Student: Which surface of the target does this nanobody cover? The target is a DipZ thioredoxin-like C-terminal domain-containing protein from Actinomycetota.

Target sequence: MPLNGFALDGVWRVADESATARGGSALEAHFQARRVFLVLSSKGNRRRAVRVLLDGRPVSAAEAGADVRDGRLEVAAQRLYRLVSLPEVEDRTLRLELPPDVTGYAFTFG

Starting nanobody: QVQLVESGGGLVQAGGSLRLSCAASGSTLSNVIVGWYRQAPGKQRELVAAILGRKRTVYADSVKGRFTLSRDNAKNTVYLQMNSLKPEDTAVYYCNVEDEESYWGQGTQVTVSS

Predicted starting complex, target first:
Amino acid sequence: MPLNGFALDGVWRVADESATARGGSALEAHFQARRVFLVLSSKGNRRRAVRVLLDGRPVSAAEAGADVRDGRLEVAAQRLYRLVSLPEVEDRTLRLELPPDVTGYAFTFG
Amino acid sequence: QVQLVESGGGLVQAGGSLRLSCAASGSTLSNVIVGWYRQAPGKQRELVAAILGRKRTVYADSVKGRFTLSRDNAKNTVYLQMNSLKPEDTAVYYCNVEDEESYWGQGTQVTVSS
């Protein structure tokens, strides 16, 4: 069940259905769920690393979704990225730290 | 056990249309993330369209306005209507469900000739 809302930090280019990181960019969302997914893309399908944090700390191997390794997510093709996978539903704060030219489209929680 | 069966692929001329179907068993599609991905030779698998709960649908930038994703809950099936097809749409199309695990169909080939 989503808590409905997220905050954008740093420089972004915002469009109707997406936001593209432009510098010092971060995205923060509170969630109450077991798993967190986000549709992301990277300009030119170049691999770009996004840092994934829970409650201010890099996600651990036990918390990480299948696409996250060592607290980092490599974004390239536009697709649904699996960011967080917890054993149980929890109320946590997700923070993504994005390099320029990574675009976010939609969160979903499950 | 979740099983996904895709159908509707084939050969079509540019500008034409196809409708892909994905029938699911072992999972109720109304309660999960479900959608379509595609992969062309030598390229990364990419999103085509997905339903992300509460009826939010996301389309890849490359197909927006041409493709429409819909779900028939009575048949536990999702459909991808593909209009105005282009040669660059040529790929194997995969149905995907994110339930307790990530499930994929075997894929259906779509070939768009010029």

Tutor: Mostly a face of beta strands, where the target's hydrophobic F37, V39 and L80 lie near T108, with R34, R35 and R79 around them. Numbering runs sequentially along each chain, not by an antibody scheme. All structures and outcomes here are computed, not measured. Each mutant is compared with the template, the best design so far.

Student: In the binder, CDR1's I33 rests against the target's F37, L80 and T108, and the backbone of CDR3's D99 hydrogen-bonds to R35. Do I33->W and D99->W strengthen binding?

Tutor: No, predicted binding weakens greatly, and no reliable pose emerges. Two bulky indole rings may simply not fit.

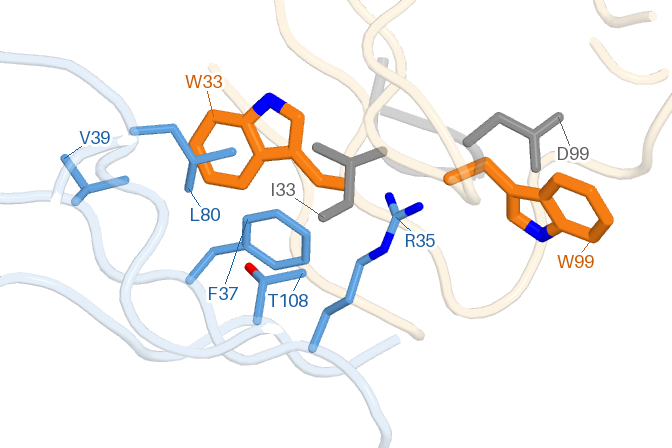
I33->W and D99->W near the target's R35, F37 and L80, with old side chains gray, new ones orange and target residues blue. Here and below, any dashes link polar atoms that lie close in one sampled model; some don't hold up in repeat predictions, and the text doesn't count them.

Student: In CDR2, L52 lies against T108 and bonds to it through its backbone, while R56 bonds to F107's backbone. Do I33->A, L52->I and R56->L favour binding or disfavour it?

Tutor: They strongly disfavour it in the model, leaving the pose uncertain. Alanine offers less surface and leucine lacks arginine's hydrogen-bond donors, but the effects can't be separated.

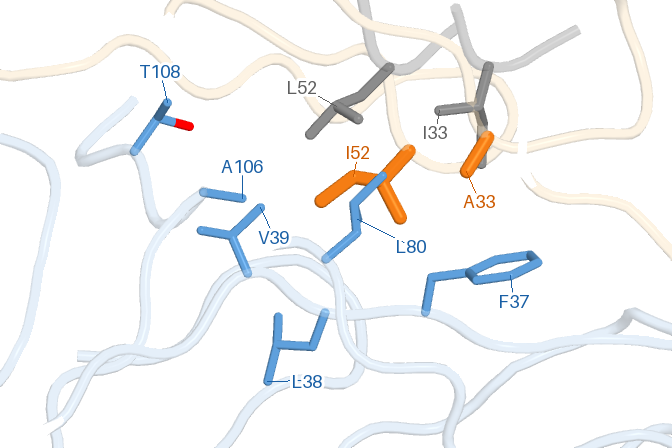
L52->I and I33->A beside the target's F37, L80 and T108.

Student: Neither V32 in CDR1 nor G53 in CDR2 keeps in contact with the target. Would a mutant with V32->L and G53->D be preferred over the template?

Tutor: Yes, it is predicted to bind better, and becomes the template. Neither new residue makes a lasting contact, so the contacts don't explain the gain.

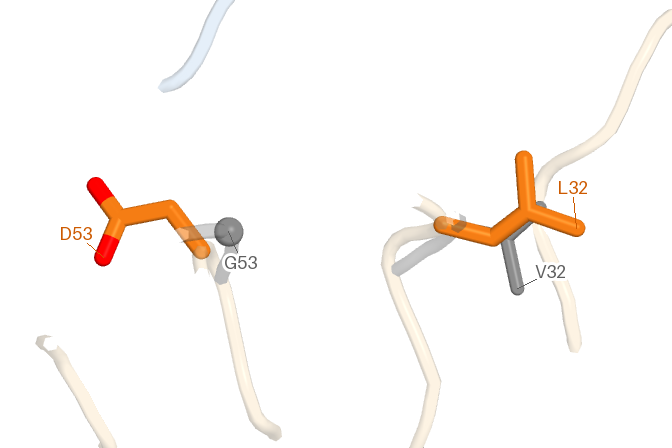
G53->D and V32->L, with no target residue near enough to draw.

Student: L52 holds T108, while CDR2's Y59 grazes Q78 and CDR3's E101 grazes R35. Do L52->F, Y59->R and E101->K bring stronger binding?

Tutor: No, computed binding is much weaker. F52 trades T108 for V39 and L80, R59 still only grazes Q78, K101 makes no lasting contact, and framework Q44 loses its bond to A77's backbone. Added positive charge may also suit this arginine-rich surface poorly.

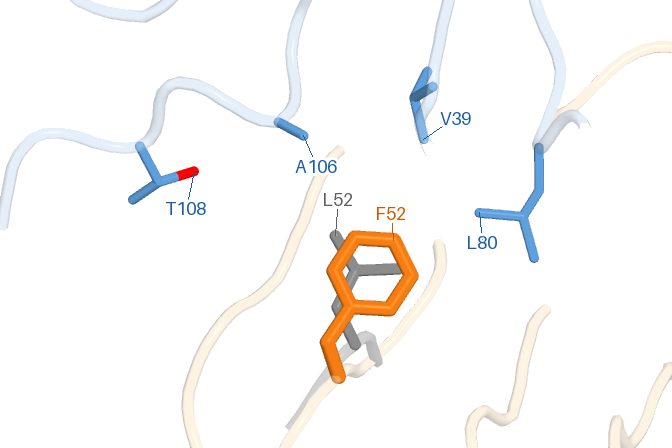
L52->F among the target's V39, L80 and T108.

Student: CDR2's V58 touches V39, whereas L29 in CDR1 and T57 in CDR2 stay off the target. Do L29->I, T57->L and V58->W help or hurt?

Tutor: They help predicted binding greatly, and all are carried forward. W58 spreads across V39, Q78 and Y105, while I29 and L57 remain clear. The binder's L47 and D53 gain packing on V39 and T108 respectively, although L52 and framework D61 lose hydrogen bonds. The broad indole is the likeliest contributor, though it isn't tested alone.

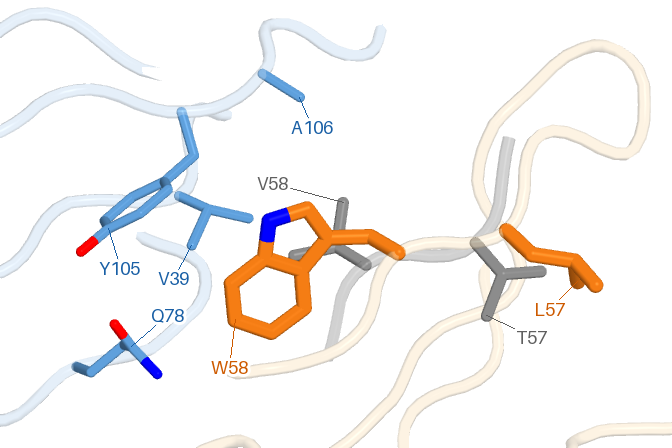
V58->W and T57->L near the target's V39, Q78 and Y105.

Student: W58 now covers that patch, and CDR3's E98 leans on F37. Would W58->Y with E98->Y be preferred?

Tutor: No, the template is expected to bind far better, and the mutant has no dependable pose. Tyrosine may cover too little at 58 or be too bulky at 98.

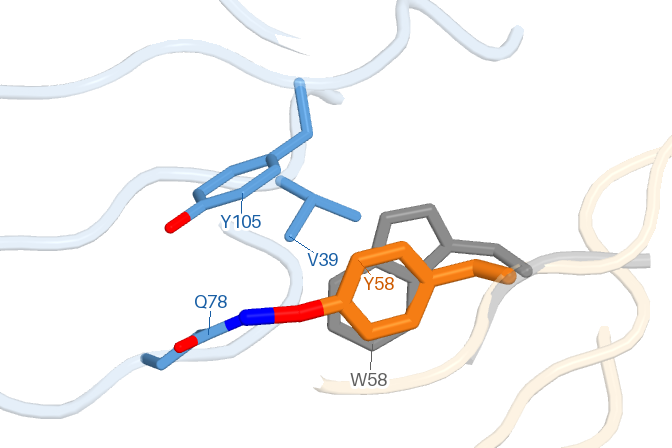
W58->Y beside the target's V39, Q78 and Y105.

Student: I33 currently meets F37 and T108, L52 meets T108, and D99's backbone bonds to R35. Do I33->T, L52->A and D99->T tighten binding?

Tutor: No, modelled binding falls sharply, with no trustworthy pose. Shrinking two hydrophobic side chains plausibly leaves the centre underfilled.

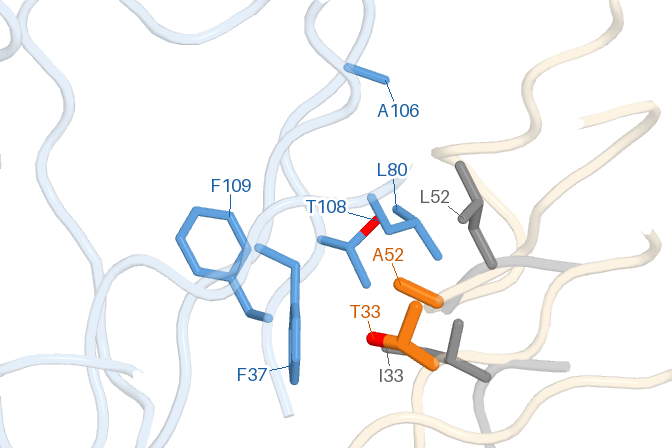
I33->T and L52->A near the target's F37, L80 and T108.

Student: R56 bonds to F107's backbone, W58 spans V39, Q78 and Y105, and D99 bonds to R35. Are R56->S, W58->V and D99->E favourable?

Tutor: They are predicted to be very unfavourable. S56 touches M1 instead, V58 keeps only V39, and E99 retains the backbone bond. D61 regains its bonds to Q78 and Y105, apparently too little to compensate.

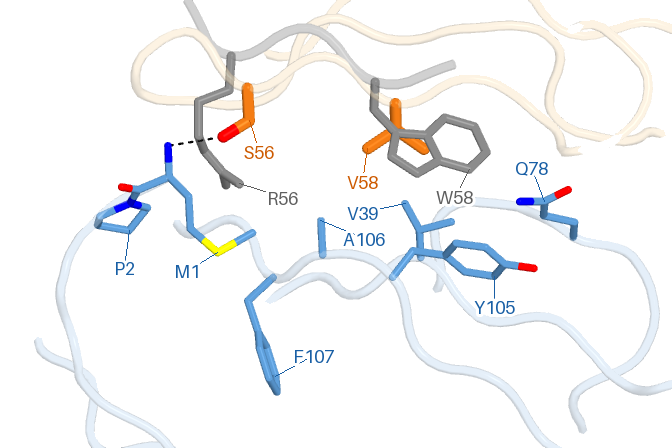
R56->S and W58->V with the target's M1, V39, Y105 and F107.

Student: D53 touches T108, E98 touches F37, and CDR3's S102 just brushes R82. Would D53->Y, E98->D and S102->E be preferred over the template?

Tutor: Yes, this mutant is computed to bind better and is the new template. Y53 lies across F37, T108, F109 and G110, its backbone bonding to T108. D98 keeps F37 and forms a salt bridge with R35, and E102 packs and pairs with R82. L47 gains a bond to Q78 and L52 reaches L80, while I33 leaves T108 and D99 lets go of R35. Both the ring's coverage and the charge pairing probably help.

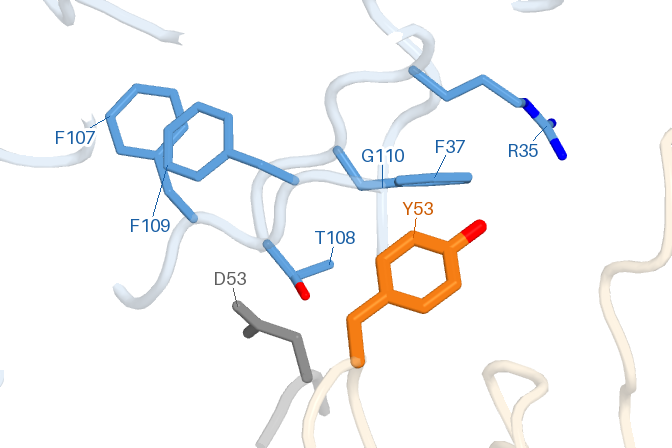
D53->Y beside the target's F37, T108, F109 and G110.

Student: I33 sits on F37 and L80, and E102 pairs with R82. Do I33->H and E102->V give stronger binding?

Tutor: No, the prediction is far weaker. H33 keeps only L80, and V102 touches R82 but cannot pair with its charge. The Y53–F37, L52–L80 and D98–R35 contacts also go, suggesting that the disturbance spreads.

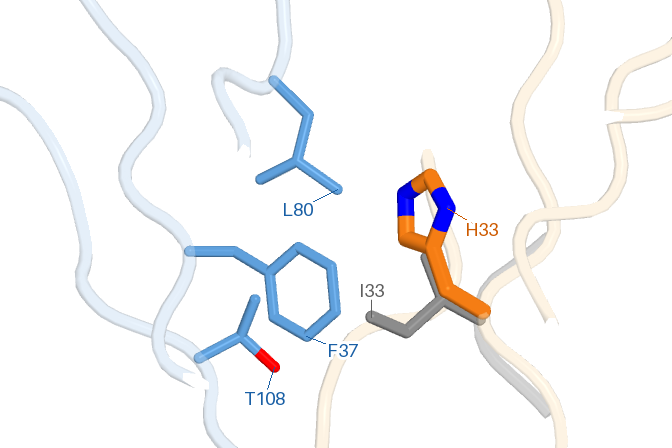
I33->H near the target's F37, L80 and T108.

Student: Y53 covers F37 and T108 through G110, and W58 covers V39, Q78 and Y105. Do Y53->G and W58->V favour binding?

Tutor: They heavily disfavour it, by prediction. G53 loses hold of the target, V58 retains just V39, and L47 loses its V39 contact and a bond to Q78. Bonds regained by Q44 and D61 seem a poor exchange for both rings.

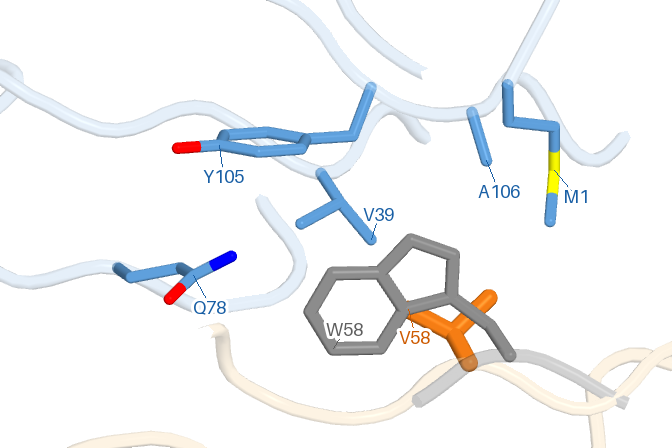
W58->V beside the target's V39, Q78 and Y105.

Student: L52 spans L80 and T108, next to Y53 on its patch. Would L52->V with Y53->F engage the target better?

Tutor: No, the model prefers the template by far. F53 keeps tyrosine's contacts, while V52 keeps T108 but misses L80. The shorter side chain may leave a gap, though the missing hydroxyl could matter too.

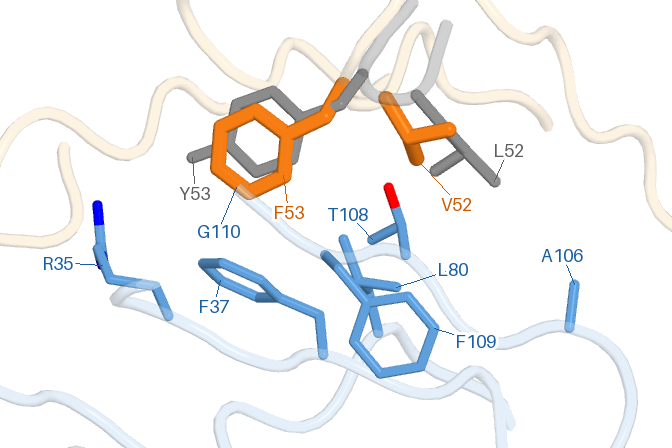
Y53->F and L52->V near the target's F37, L80, T108 and F109.

Student: CDR1's T28 makes no lasting contact, Y53 covers its patch, and E102 pairs with R82. Do T28->S, Y53->D and E102->S improve binding?

Tutor: No, expected binding drops steeply. S28 stays clear, D53 touches only T108, and S102 scarcely reaches R82. D98 switches its salt bridge from R35 to R82. Undoing two of the latest replacements supports their joint value.

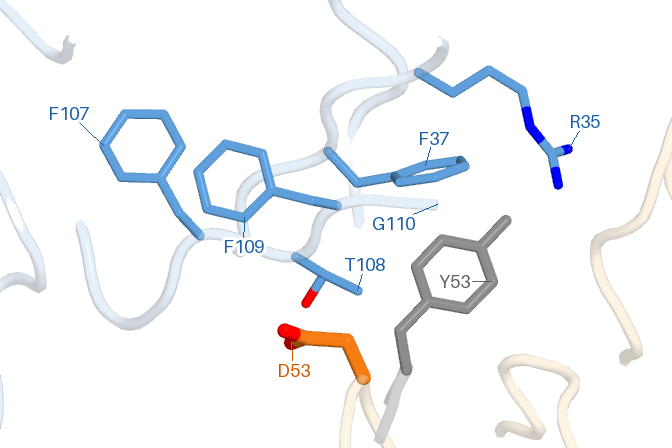
Y53->D with the target's F37, T108, F109 and G110.

Student: With L52 on L80 and T108, and Y53 reaching from F37 to G110, do L52->G and Y53->N help or hinder?

Tutor: They hinder predicted binding severely. G52 only skims T108, N53 just bonds to F109's backbone, and R56 loses F107. A hydrogen bond seemingly cannot replace so much packing.

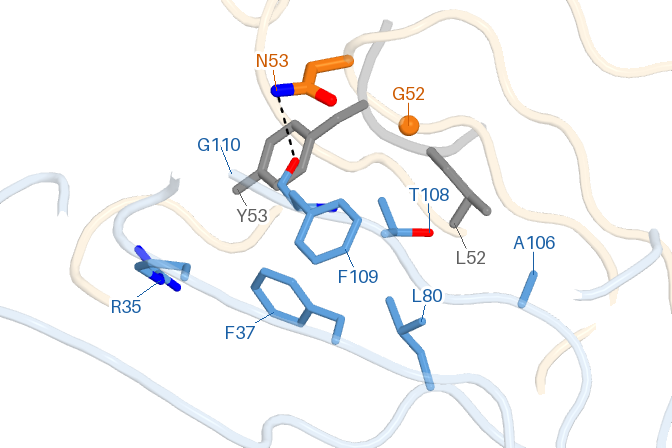
Y53->N and L52->G near the target's L80, T108 and F109.

Student: I33 contacts F37 and L80, CDR2's R54 is free, and D98 engages R35 and F37. Would I33->P, R54->T and D98->Q be preferred?

Tutor: No, the template is modelled to bind far better. P33 hardly meets L80, T54 grazes T108, and neutral Q98 keeps F37 without the salt bridge. Lost packing and lost charge may both count.

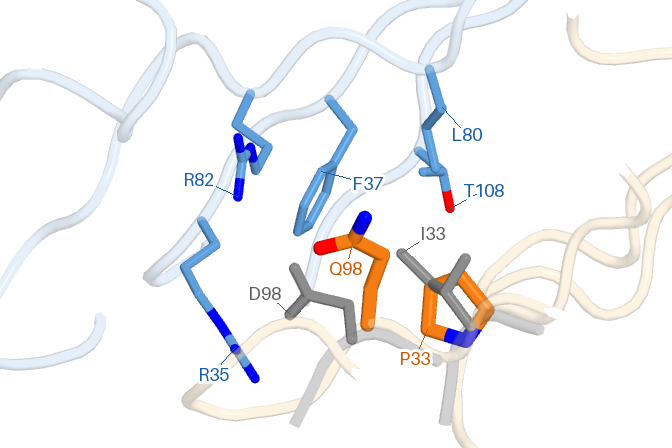
D98->Q and I33->P beside the target's R35, F37 and L80.

Student: Again L52 holds L80 and T108, and Y53 packs and bonds at T108 within its patch. Do L52->W and Y53->F produce stronger binding?

Tutor: No, it is computed to be much weaker. W52 adds V39 to leucine's contacts, but F53 loses T108, hydrogen bond included. Since F53 keeps T108 when next to valine, the indole may be displacing it.

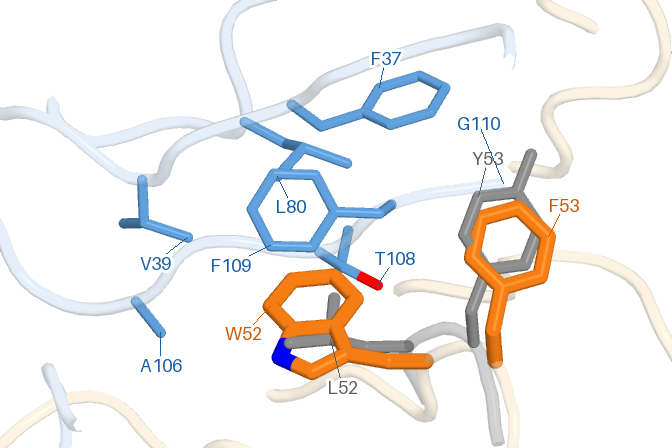
Y53->F and L52->W among the target's F37, V39, L80 and T108.

Student: Y53 lies over F37 and T108 through G110, and W58 over V39, Q78 and Y105. How do Y53->L and W58->K affect binding?

Tutor: They strongly disfavour it in the prediction, and no convincing pose remains. Neither offers a flat ring, and lysine may bring charge against hydrophobic V39.

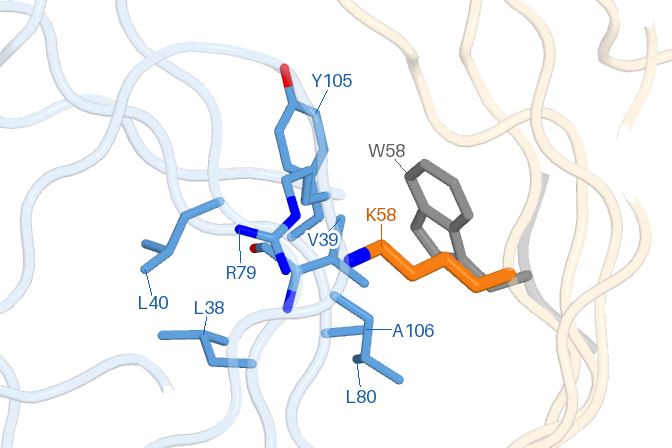
W58->K laid onto the template's pose, near the target's V39, L80 and Y105.

Student: Besides Y53 on that patch, D98 pairs with R35 and E102 with R82. Would Y53->R, D98->Y and E102->L beat the template?

Tutor: No, the template's predicted binding is far stronger. The pose shifts, with R53 bonding to T108 and F109 but leaving F37 and G110. Y98 lies against F37 and R82, while L102 merely brushes R82. Trading two acids for neutral residues and adding a base probably clashes with the target's positive charge.

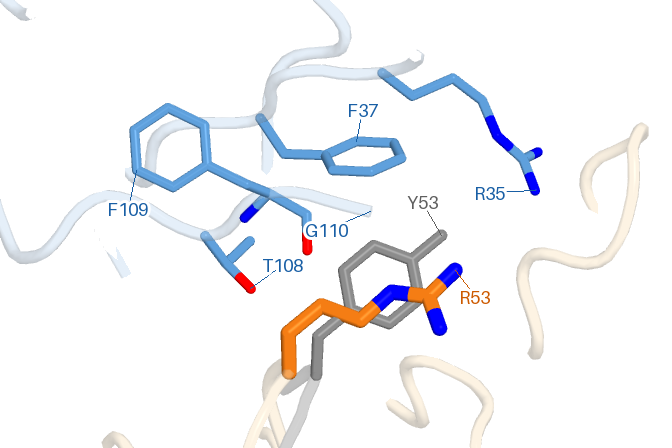
Y53->R beside the target's F37, T108 and F109.

Student: I33 rests on F37 and L80, and Y53 also reaches F37, along with T108 through G110. Do I33->L and Y53->V strengthen binding?

Tutor: No, modelled binding weakens greatly. L33 adds T108, and D98 gains a salt bridge with R82, but V53 keeps only T108 and F109. The lost ring is a plausible cause.

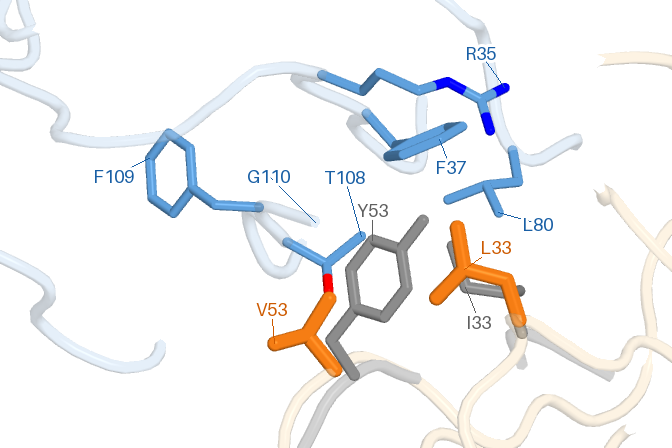
Y53->V and I33->L near the target's F37, L80, T108 and F109.

Student: Which design comes out best overall?

Tutor: The one carrying L29->I, V32->L, G53->Y, T57->L, V58->W, E98->D and S102->E. It is predicted to bind far better than the start, with a confidently modelled interface.

Final nanobody: QVQLVESGGGLVQAGGSLRLSCAASGSTISNLIVGWYRQAPGKQRELVAAILYRKRLWYADSVKGRFTLSRDNAKNTVYLQMNSLKPEDTAVYYCNVDDEEEYWGQGTQVTVSS

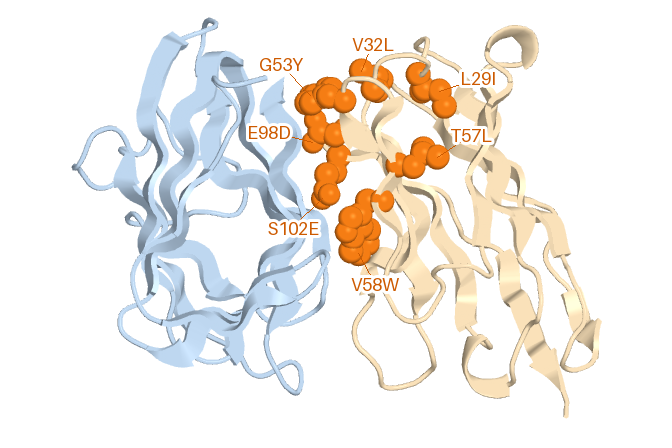
The whole final complex, with the target pale blue, the binder pale orange and side chains that differ from the start as orange spheres.

Student: So what does this target want from a binder?

Tutor: The predictions favour broad aromatic side chains in CDR2: tryptophan at 58 over the target's V39, Q78 and Y105, and tyrosine at 53 over F37 and T108 through G110. They favour medium aliphatic residues in the centre, I33 on F37 and L80, and L52 on L80 and T108. In CDR3 they favour acids, with D98, E100 and E102 facing R35, R34 and R82.

The best design also keeps R56's bond to F107's backbone and framework contacts that no replacement probes: Y37 and L47 along the target's Q78 to L80, Q44 on A77, and K64 paired with E17.

Replacements always come in groups, so single-position lessons are inferences. Still, the predictions argue against shrinking or enlarging 33 and 52, removing either ring, neutralising the acids, or adding positive charge near the target's arginines.